The target is a DUF6378 domain-containing protein.

Target sequence: MNRKQILNEAEKCVCQDREQQYGAPENSFGAIASLWNSYIESYDMKLVSKDGIVCTLDAHDVGIMMCLFKVARIAGGQTKADNYIDLAGYAACAGEIACKGE

Starting minibinder sequence: NVFSGFSKEQKKDLKEIHKLMKEMFKALEDGNYEEAEKIAKKALKKAEKIQKKHKDDGDSAELLEQLLIFVEIIVFLVMIIARKNQ

Co-folded model of the target and the binder:
Amino acid sequence: MNRKQILNEAEKCVCQDREQQYGAPENSFGAIASLWNSYIESYDMKLVSKDGIVCTLDAHDVGIMMCLFKVARIAGGQTKADNYIDLAGYAACAGEIACKGE
Amino acid sequence: NVFSGFSKEQKKDLKEIHKLMKEMFKALEDGNYEEAEKIAKKALKKAEKIQKKHKDDGDSAELLEQLLIFVEIIVFLVMIIARKNQ
């Protein structure tokens, strides 16, 4: 599979399949962020900045963390095309959230 | 209650993962990095097994999948920290 095929598959996944099922990424990732924040809170865990401020995850954080997850799988030897397709898709979704209004 | 939508078996499996994660964080806090990495590998393997077990398990399967992905991300980060401190 070449780079054009990987990008085409990522576009299909995020623009056709995911958009039809879940809508825009900021909505579905926002719901995931709420779930992950609830998990942290319910088990007496806190996410804190280096300044000691308690933080919450947002939709953009979910997109970035999914990118990190796919990179970790690839670095661990899982070099199947699906991992790269997913990485490209999550990066596009995170980028749309961060660069909204550009 | 985070677990209200999960089956009895899903709740049992999540409690087992939570216990492993608590033990992992305790080892990390104590500076027992080799032990923390050992527990992290166990938690990762357990999370993957639970994911496969419940993949098609009713309306809550997708919610459980998202929780276990988060667990796997946390575990990967702890393994990196533990390896760097050995």

All structures and changes in binding come from computational modelling of the interface, not from measurement.

The first mutant carries Ile73→Val in helix 3 of the binder. Ile73 has no assignable contacts, because the starting design, which is the running best, cannot be placed reliably on the target. The substitution is expected to make little difference and is not kept. The pose remains uncertain with the smaller side chain.

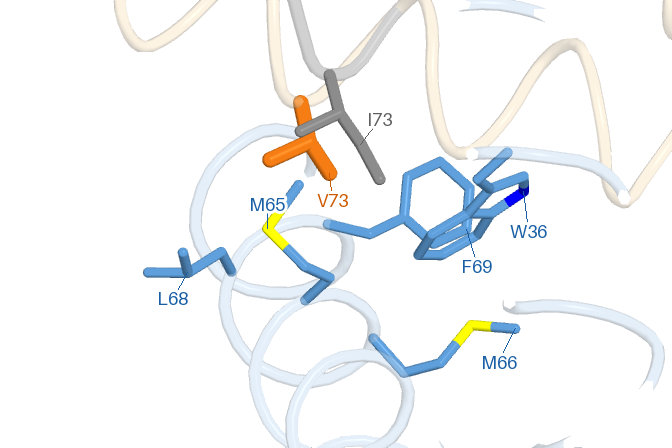
Ile73→Val, with the old side chain in gray, the new one in orange, and target Trp36, Met65, Met66, Leu68 and Phe69 in blue. Throughout, dashed lines are the polar contacts of just the one model drawn; some don't hold up in repeat predictions, and the text doesn't count them.

Glu62→Asp shortens an acidic side chain in helix 3 that likewise has no known partner. Predicted binding is about the same, and the running best stands. No clear pose emerges, and the reach of this negative charge seems to matter little.

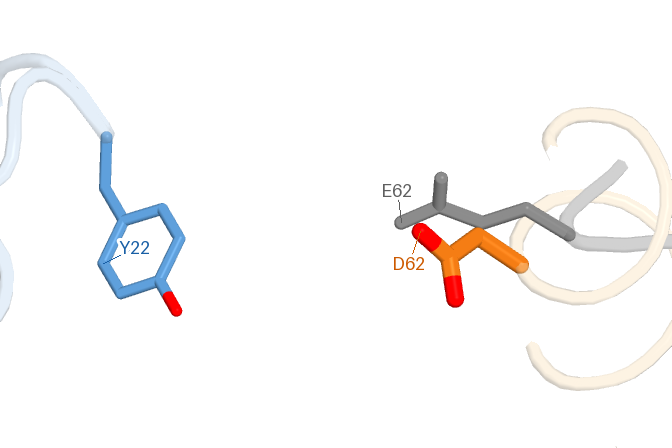
Glu62→Asp, with target Tyr22.

Glu62→Phe and Phe70→Tyr replace a charge with a ring and add a hydroxyl to an existing ring, at helix 3 sites with undefined contacts. Together they are expected to hurt. The mutant has no dependable pose, and the loss cannot be assigned to either substitution.

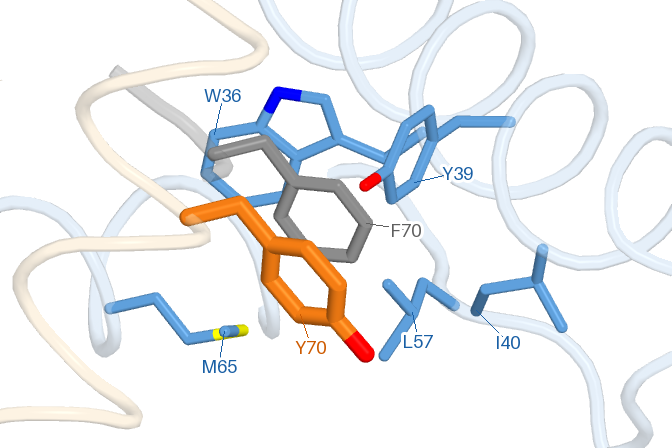
Phe70→Tyr, with target Trp36, Tyr39, Ile40, Leu57 and Met65.

Leu67→Gln, Phe70→Leu and Phe76→Tyr alter three hydrophobic residues of helix 3 whose partners are unresolved. The model expects this set to hurt binding. A less hydrophobic helix surface could be responsible, but there are no reliable contacts to confirm it.

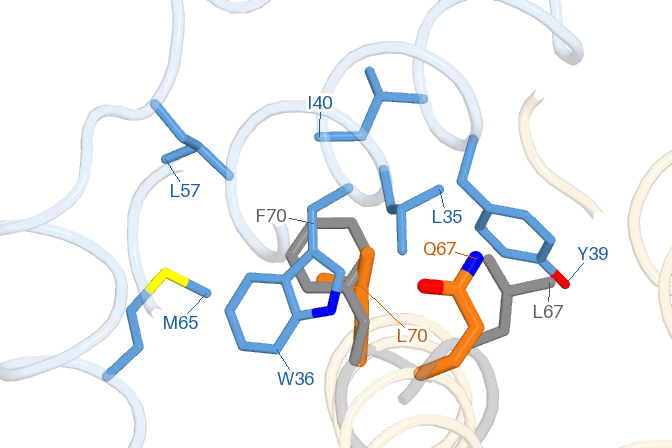
Phe70→Leu and Leu67→Gln, with target residues including Leu35, Trp36 and Tyr39.

His18→Met in helix 1 accompanies Glu62→Asp and Phe70→His in helix 3, again with no established contacts to compare. The combination is expected to hurt, and its placement is unclear. Since Glu62→Asp is about neutral alone, suspicion falls on the other two substitutions.

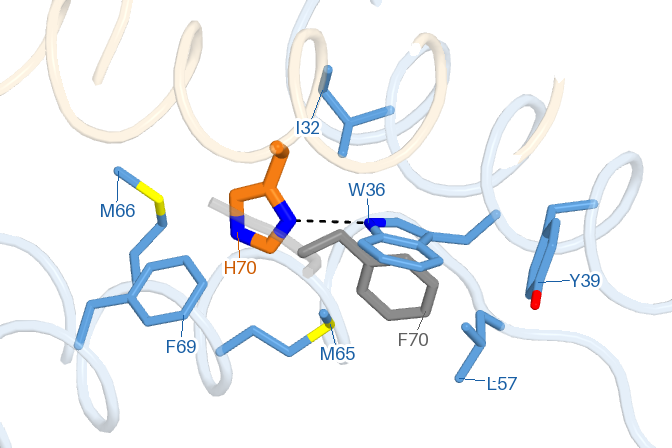
Phe70→His, with target residues including Trp36, Tyr39 and Met65.

The next mutant combines Phe3→Ile, in the binder's N-terminal loop, with Ile69→Phe and Phe70→Lys in helix 3. What the old residues touch is unknown. Relative to the running best, the changes are expected to hurt. No trustworthy pose results, so a penalty for putting charged lysine in place of a ring is only one possibility.

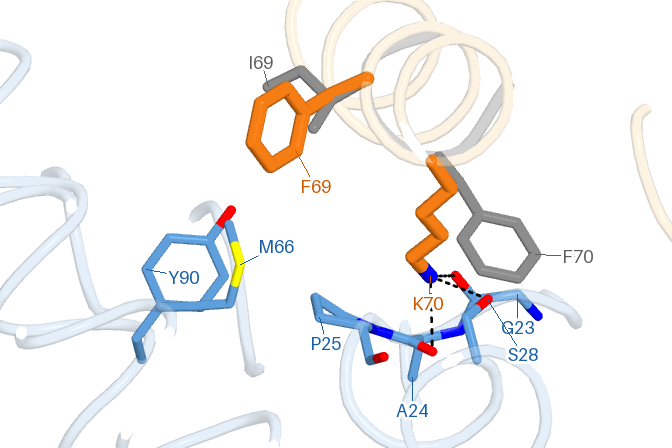
Phe70→Lys and Ile69→Phe, with the old binder overlaid on the new pose and target residues including Pro25, Met66 and Tyr90.

Phe25→Leu in helix 1 joins Leu63→Ile and Phe70→Ala in helix 3, all at sites without assigned partners. These substitutions are predicted to hurt. Removing two aromatic rings could cost packing within the binder or against the target, and the uncertain pose does not distinguish the two.

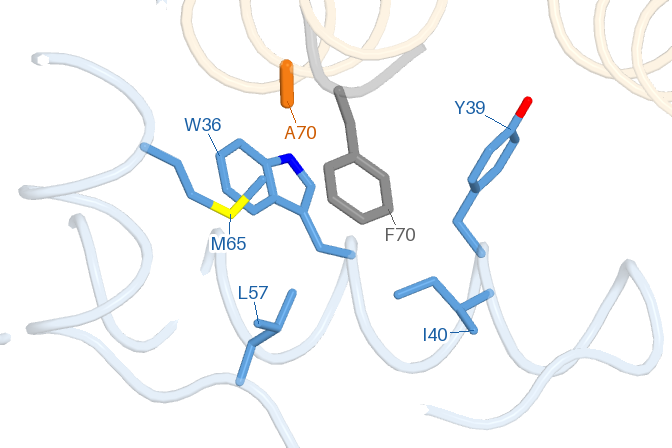
Phe70→Ala, with target Trp36, Tyr39, Ile40, Leu57 and Met65.

Glu62→Val exchanges the helix 3 glutamate, whose contacts are undefined, for a small branched hydrophobe. No appreciable change in binding is expected, and the substitution is dropped. The pose stays unsettled, but tolerance of both aspartate and valine suggests that position 62 contributes little in this background.

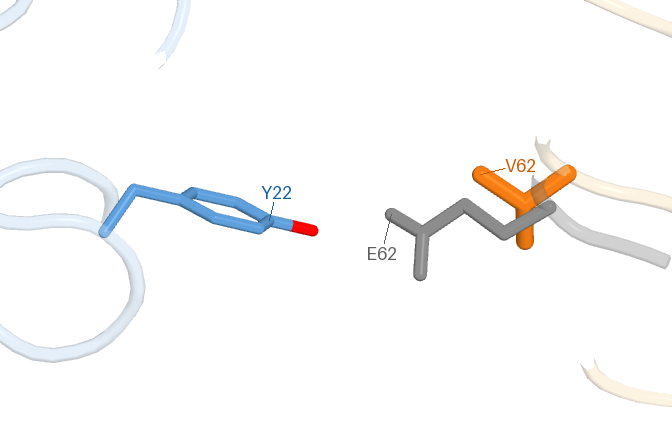
Glu62→Val, with target Tyr22.

Glu62→Arg and Phe70→Arg put positive charges at two helix 3 positions with no known target neighbours. The pair is expected to hurt. Although no firm contacts appear, the earlier tolerance at position 62 makes the loss of Phe70 the likelier cause.

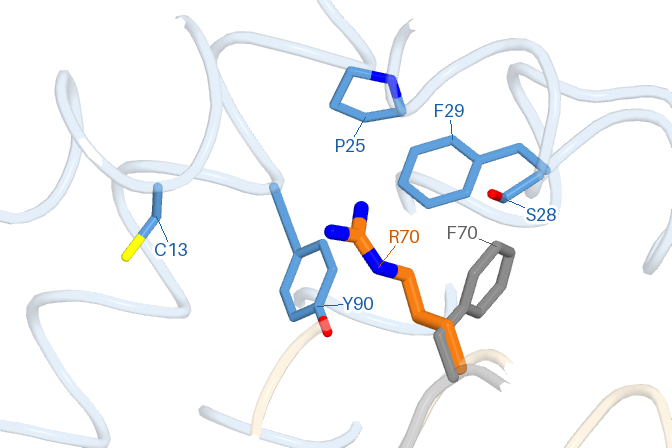
Phe70→Arg, with the old binder overlaid on the new pose and target residues including Pro25, Phe29 and Tyr90.

Leu63→Lys and Phe70→Tyr make helix 3 more polar at two sites whose contacts are unresolved. The prediction is that they hurt binding, and the pose is again doubtful. Both mutants bearing Tyr70 fare worse than the running best, though neither isolates the added hydroxyl.

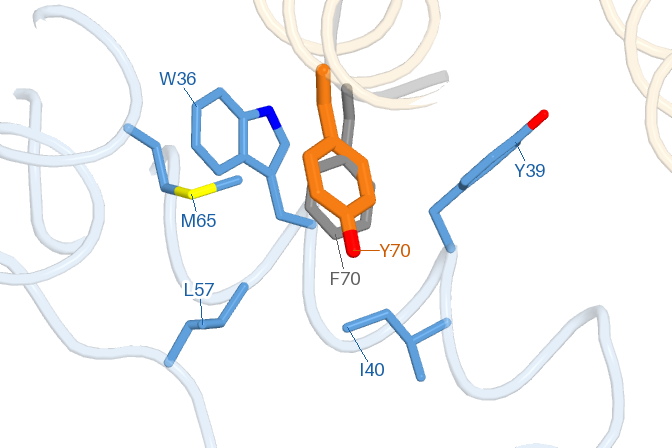
Phe70→Tyr, with target Trp36, Tyr39, Ile40, Leu57 and Met65.

Phe25→Gln in helix 1 comes with Leu63→Tyr and Leu67→Tyr in helix 3, none replacing a residue with defined contacts. This combination is expected to hurt. The tyrosines may be too bulky, or the glutamine may weaken the binder's own packing, but no reliable interface is available to decide.

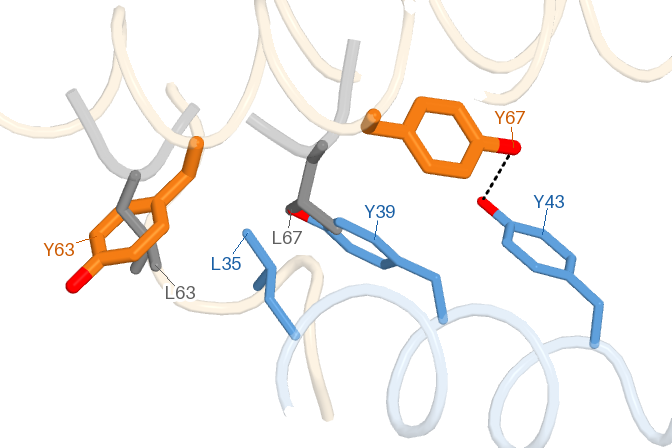
Leu67→Tyr and Leu63→Tyr, with target Leu35, Tyr39 and Tyr43.

Phe70→Val, made alone, trades the helix 3 ring, still without assigned partners, for a much smaller side chain. It is expected to hurt, leaving the starting design as the running best. Despite an uncertain pose, the loss here belongs to position 70. Valine offers less nonpolar surface and is less suited to a helix, and either could matter.

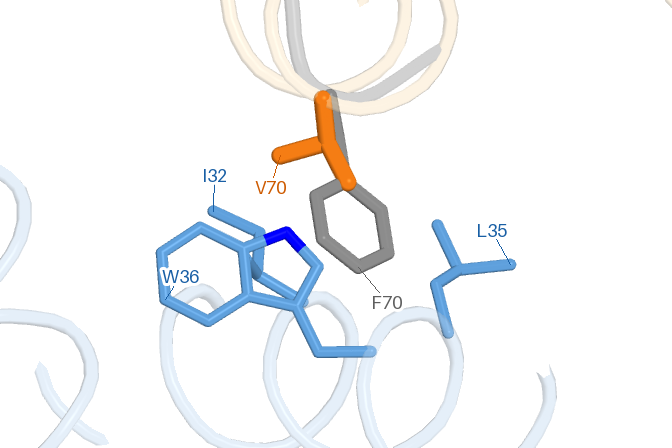
Phe70→Val, with the old binder overlaid on the new pose and target Ile32, Leu35 and Trp36.

Phe3→Leu and Gly5→Arg in the N-terminal loop are combined with Lys15→His in helix 1, all at sites with undefined contacts. The set is expected to help greatly, and this mutant becomes the running best. The binder now adopts a well-defined pose. Its Leu3 rests against target Ser42 and Tyr43, while His15 lies against Tyr43 and hydrogen-bonds to it, including through the backbone. Arg5 makes no persistent contact with the target. A tyrosine offers both a ring for packing and polar groups for hydrogen bonding, so leucine and histidine plausibly anchor the binder around it, although no substitution can be credited individually.

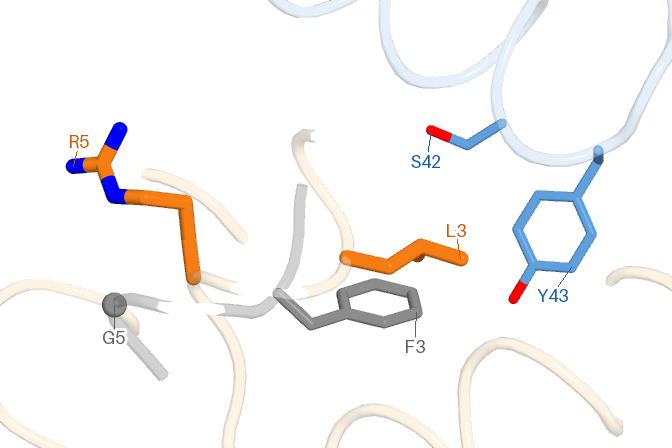
Phe3→Leu and Gly5→Arg, with target Ser42 and Tyr43.

Gln66→Pro and Phe76→Met both fall in helix 3. In the running best, Gln66 touches target Ile32 and Leu35 and forms a backbone hydrogen bond with Trp36, while Phe76 covers target Ala72 and Ala75. The pair is expected to hurt severely. Pro66 retains Leu35 and the hydrogen bond but loses Ile32, and Met76 loses Ala75. Binder Phe70 gains target Leu57, evidently too little to compensate. Proline lacks the amide hydrogen that a helix uses and may distort it, while methionine probably covers the small alanines less well than a broad ring does.

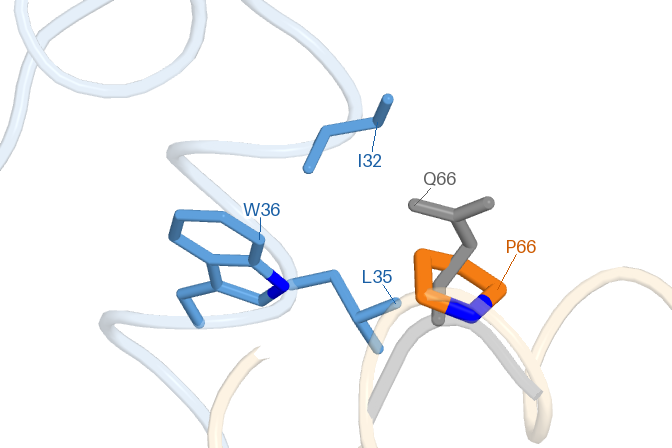
Gln66→Pro, with target Ile32, Leu35 and Trp36.

His18→Tyr in helix 1 is tested with Phe70→His and Glu72→Ile in helix 3. His18 contacts target Tyr43 and Met45, Phe70 sits among target Trp36, Tyr39, Ile40 and Met65, and Glu72 leans on target Phe69. The changes are expected to hurt greatly, and the binder can no longer be placed with confidence. A polar imidazole likely suits the aromatic and aliphatic surroundings of position 70 poorly. This agrees with the losses in every mutant that replaces Phe70, though the other substitutions may contribute.

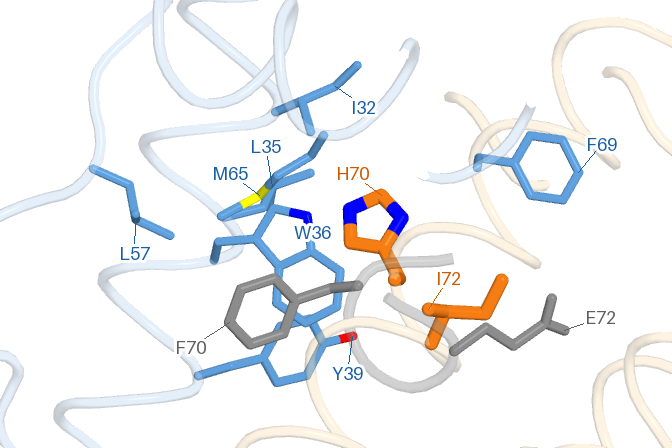
Phe70→His and Glu72→Ile, with target residues including Trp36, Tyr39, Met65 and Phe69.

Ile73→Val returns in the current background, where this helix 3 isoleucine touches target Met65 and Phe69. The substitution is expected to help and is carried into the running best. Val73 keeps both partners and adds target Leu68. Elsewhere, binder Phe70 gains target Leu57, and binder Leu67 loses target Leu35. The smaller side chain may let the helix settle differently against the target. The same substitution is about neutral in the starting design, so its benefit appears to depend on an interface already being in place.

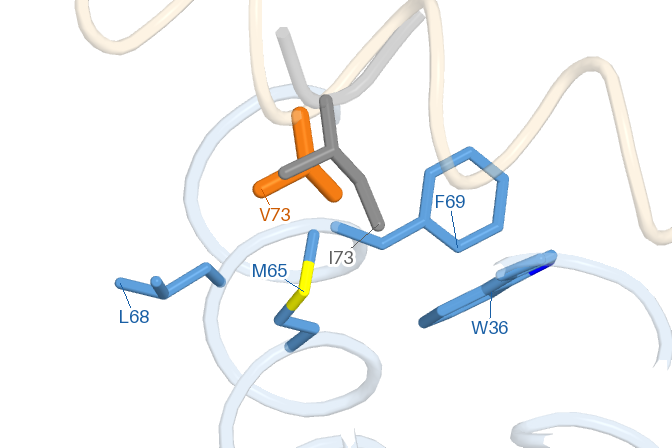
Ile73→Val, with target Trp36, Met65, Leu68 and Phe69.

Lys11→Leu in helix 1 accompanies Leu67→Phe and Ile69→Thr in helix 3. Lys11 has no lasting target contact, Leu67 meets target Tyr39, and Ile69 lies against target Trp36, Met66 and Phe69. The model expects these substitutions to hurt badly, and the defined pose disappears. Threonine would bring a hydroxyl into a largely nonpolar patch, and phenylalanine might crowd Tyr39, but the effects cannot be separated.

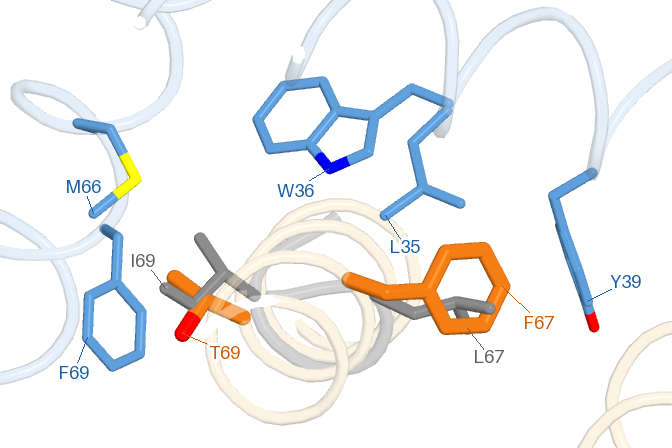
Leu67→Phe and Ile69→Thr, with target Leu35, Trp36, Tyr39, Met66 and Phe69.

Lys22→Met in helix 1 is paired with Leu67→Ile in helix 3. Lys22 does not engage the target consistently, and Leu67 touches target Tyr39. The pair is expected to help, and both substitutions enter the running best. Met22 now packs against target Met45, while Ile67 keeps Tyr39 and recovers target Leu35. An uncharged, flexible methionine probably extends the hydrophobic interface, and the branching of isoleucine may better span the two target side chains, which lie a helical turn apart. Either or both could account for the gain.

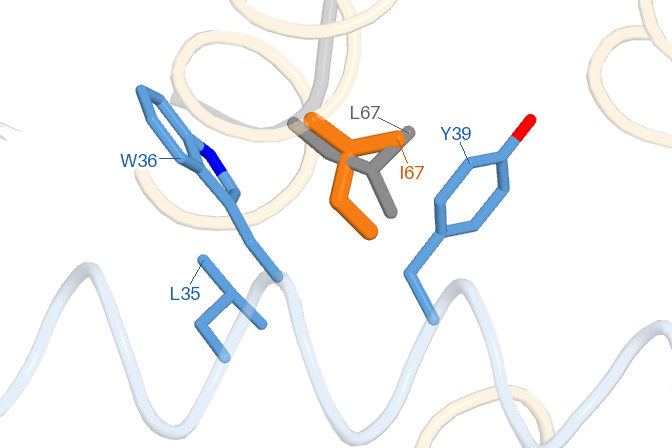
Leu67→Ile, with target Leu35, Trp36 and Tyr39.

Lys84→Ala trims a residue near the end of helix 3 that has no stable partner on the target. Binding is expected to be essentially unchanged, and the running best is retained. Ala84 also forms no lasting contact, consistent with a position outside the interface.

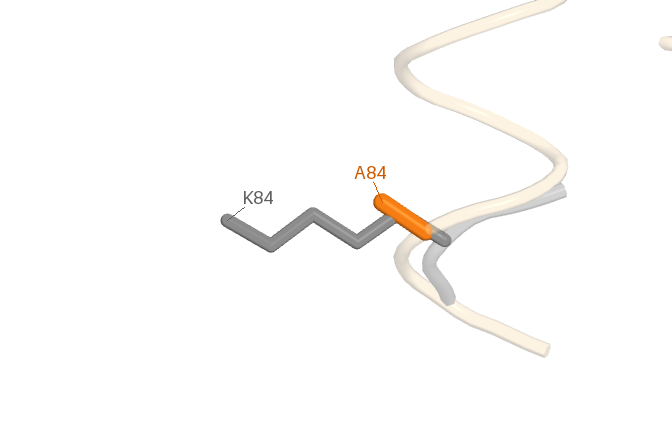
Lys84→Ala, with no target residue near enough to be drawn.

The best design overall carries Phe3→Leu, Gly5→Arg, Lys15→His, Lys22→Met, Leu67→Ile and Ile73→Val. It has a confidently modelled interface and is predicted to bind far better than the starting design.

Final sequence: NVLSRFSKEQKKDLHEIHKLMMEMFKALEDGNYEEAEKIAKKALKKAEKIQKKHKDDGDSAELLEQILIFVEVIVFLVMIIARKNQ

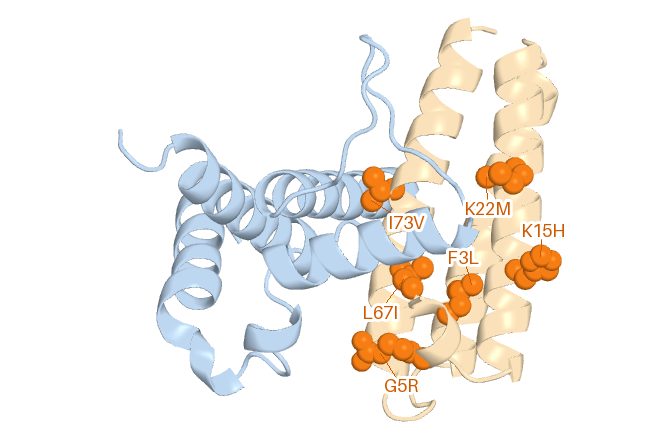
The final complex, with the target in pale blue, the binder in pale orange and side chains that differ from the start as orange spheres.

The predictions favor a binder that lays a mostly hydrophobic helix across the target's helical surface. At its centre, binder Phe70 meets target Trp36, Tyr39, Ile40, Leu57 and Met65. Branched aliphatic residues surround it: Ile69 against target Trp36, Met66 and Phe69, a compact Val73 against target Met65, Leu68 and Phe69, and Leu63, Ile67 and Val71 along the patch formed by target Leu35 and Tyr39. Binder Phe76 covers target Val71, Ala72 and Ala75. Polar contacts come from binder Gln66, with its backbone hydrogen bond to target Trp36, and binder Glu72, which forms a salt bridge with target Arg73.

The predictions also favor a second anchor around target Tyr43 and Met45, supplied by nonpolar Leu3 and Met22 and the rings of His15 and His18, with binder Val2 nearby on target Ser38 and Tyr39. Binder positions 62 and 84 tolerate the single substitutions tried. Replacing Phe70 is consistently disfavored. On the weaker evidence of combined substitutions, so are proline at binder position 66, aromatic residues at 67, a polar residue at 69 and the loss of phenylalanine at 76.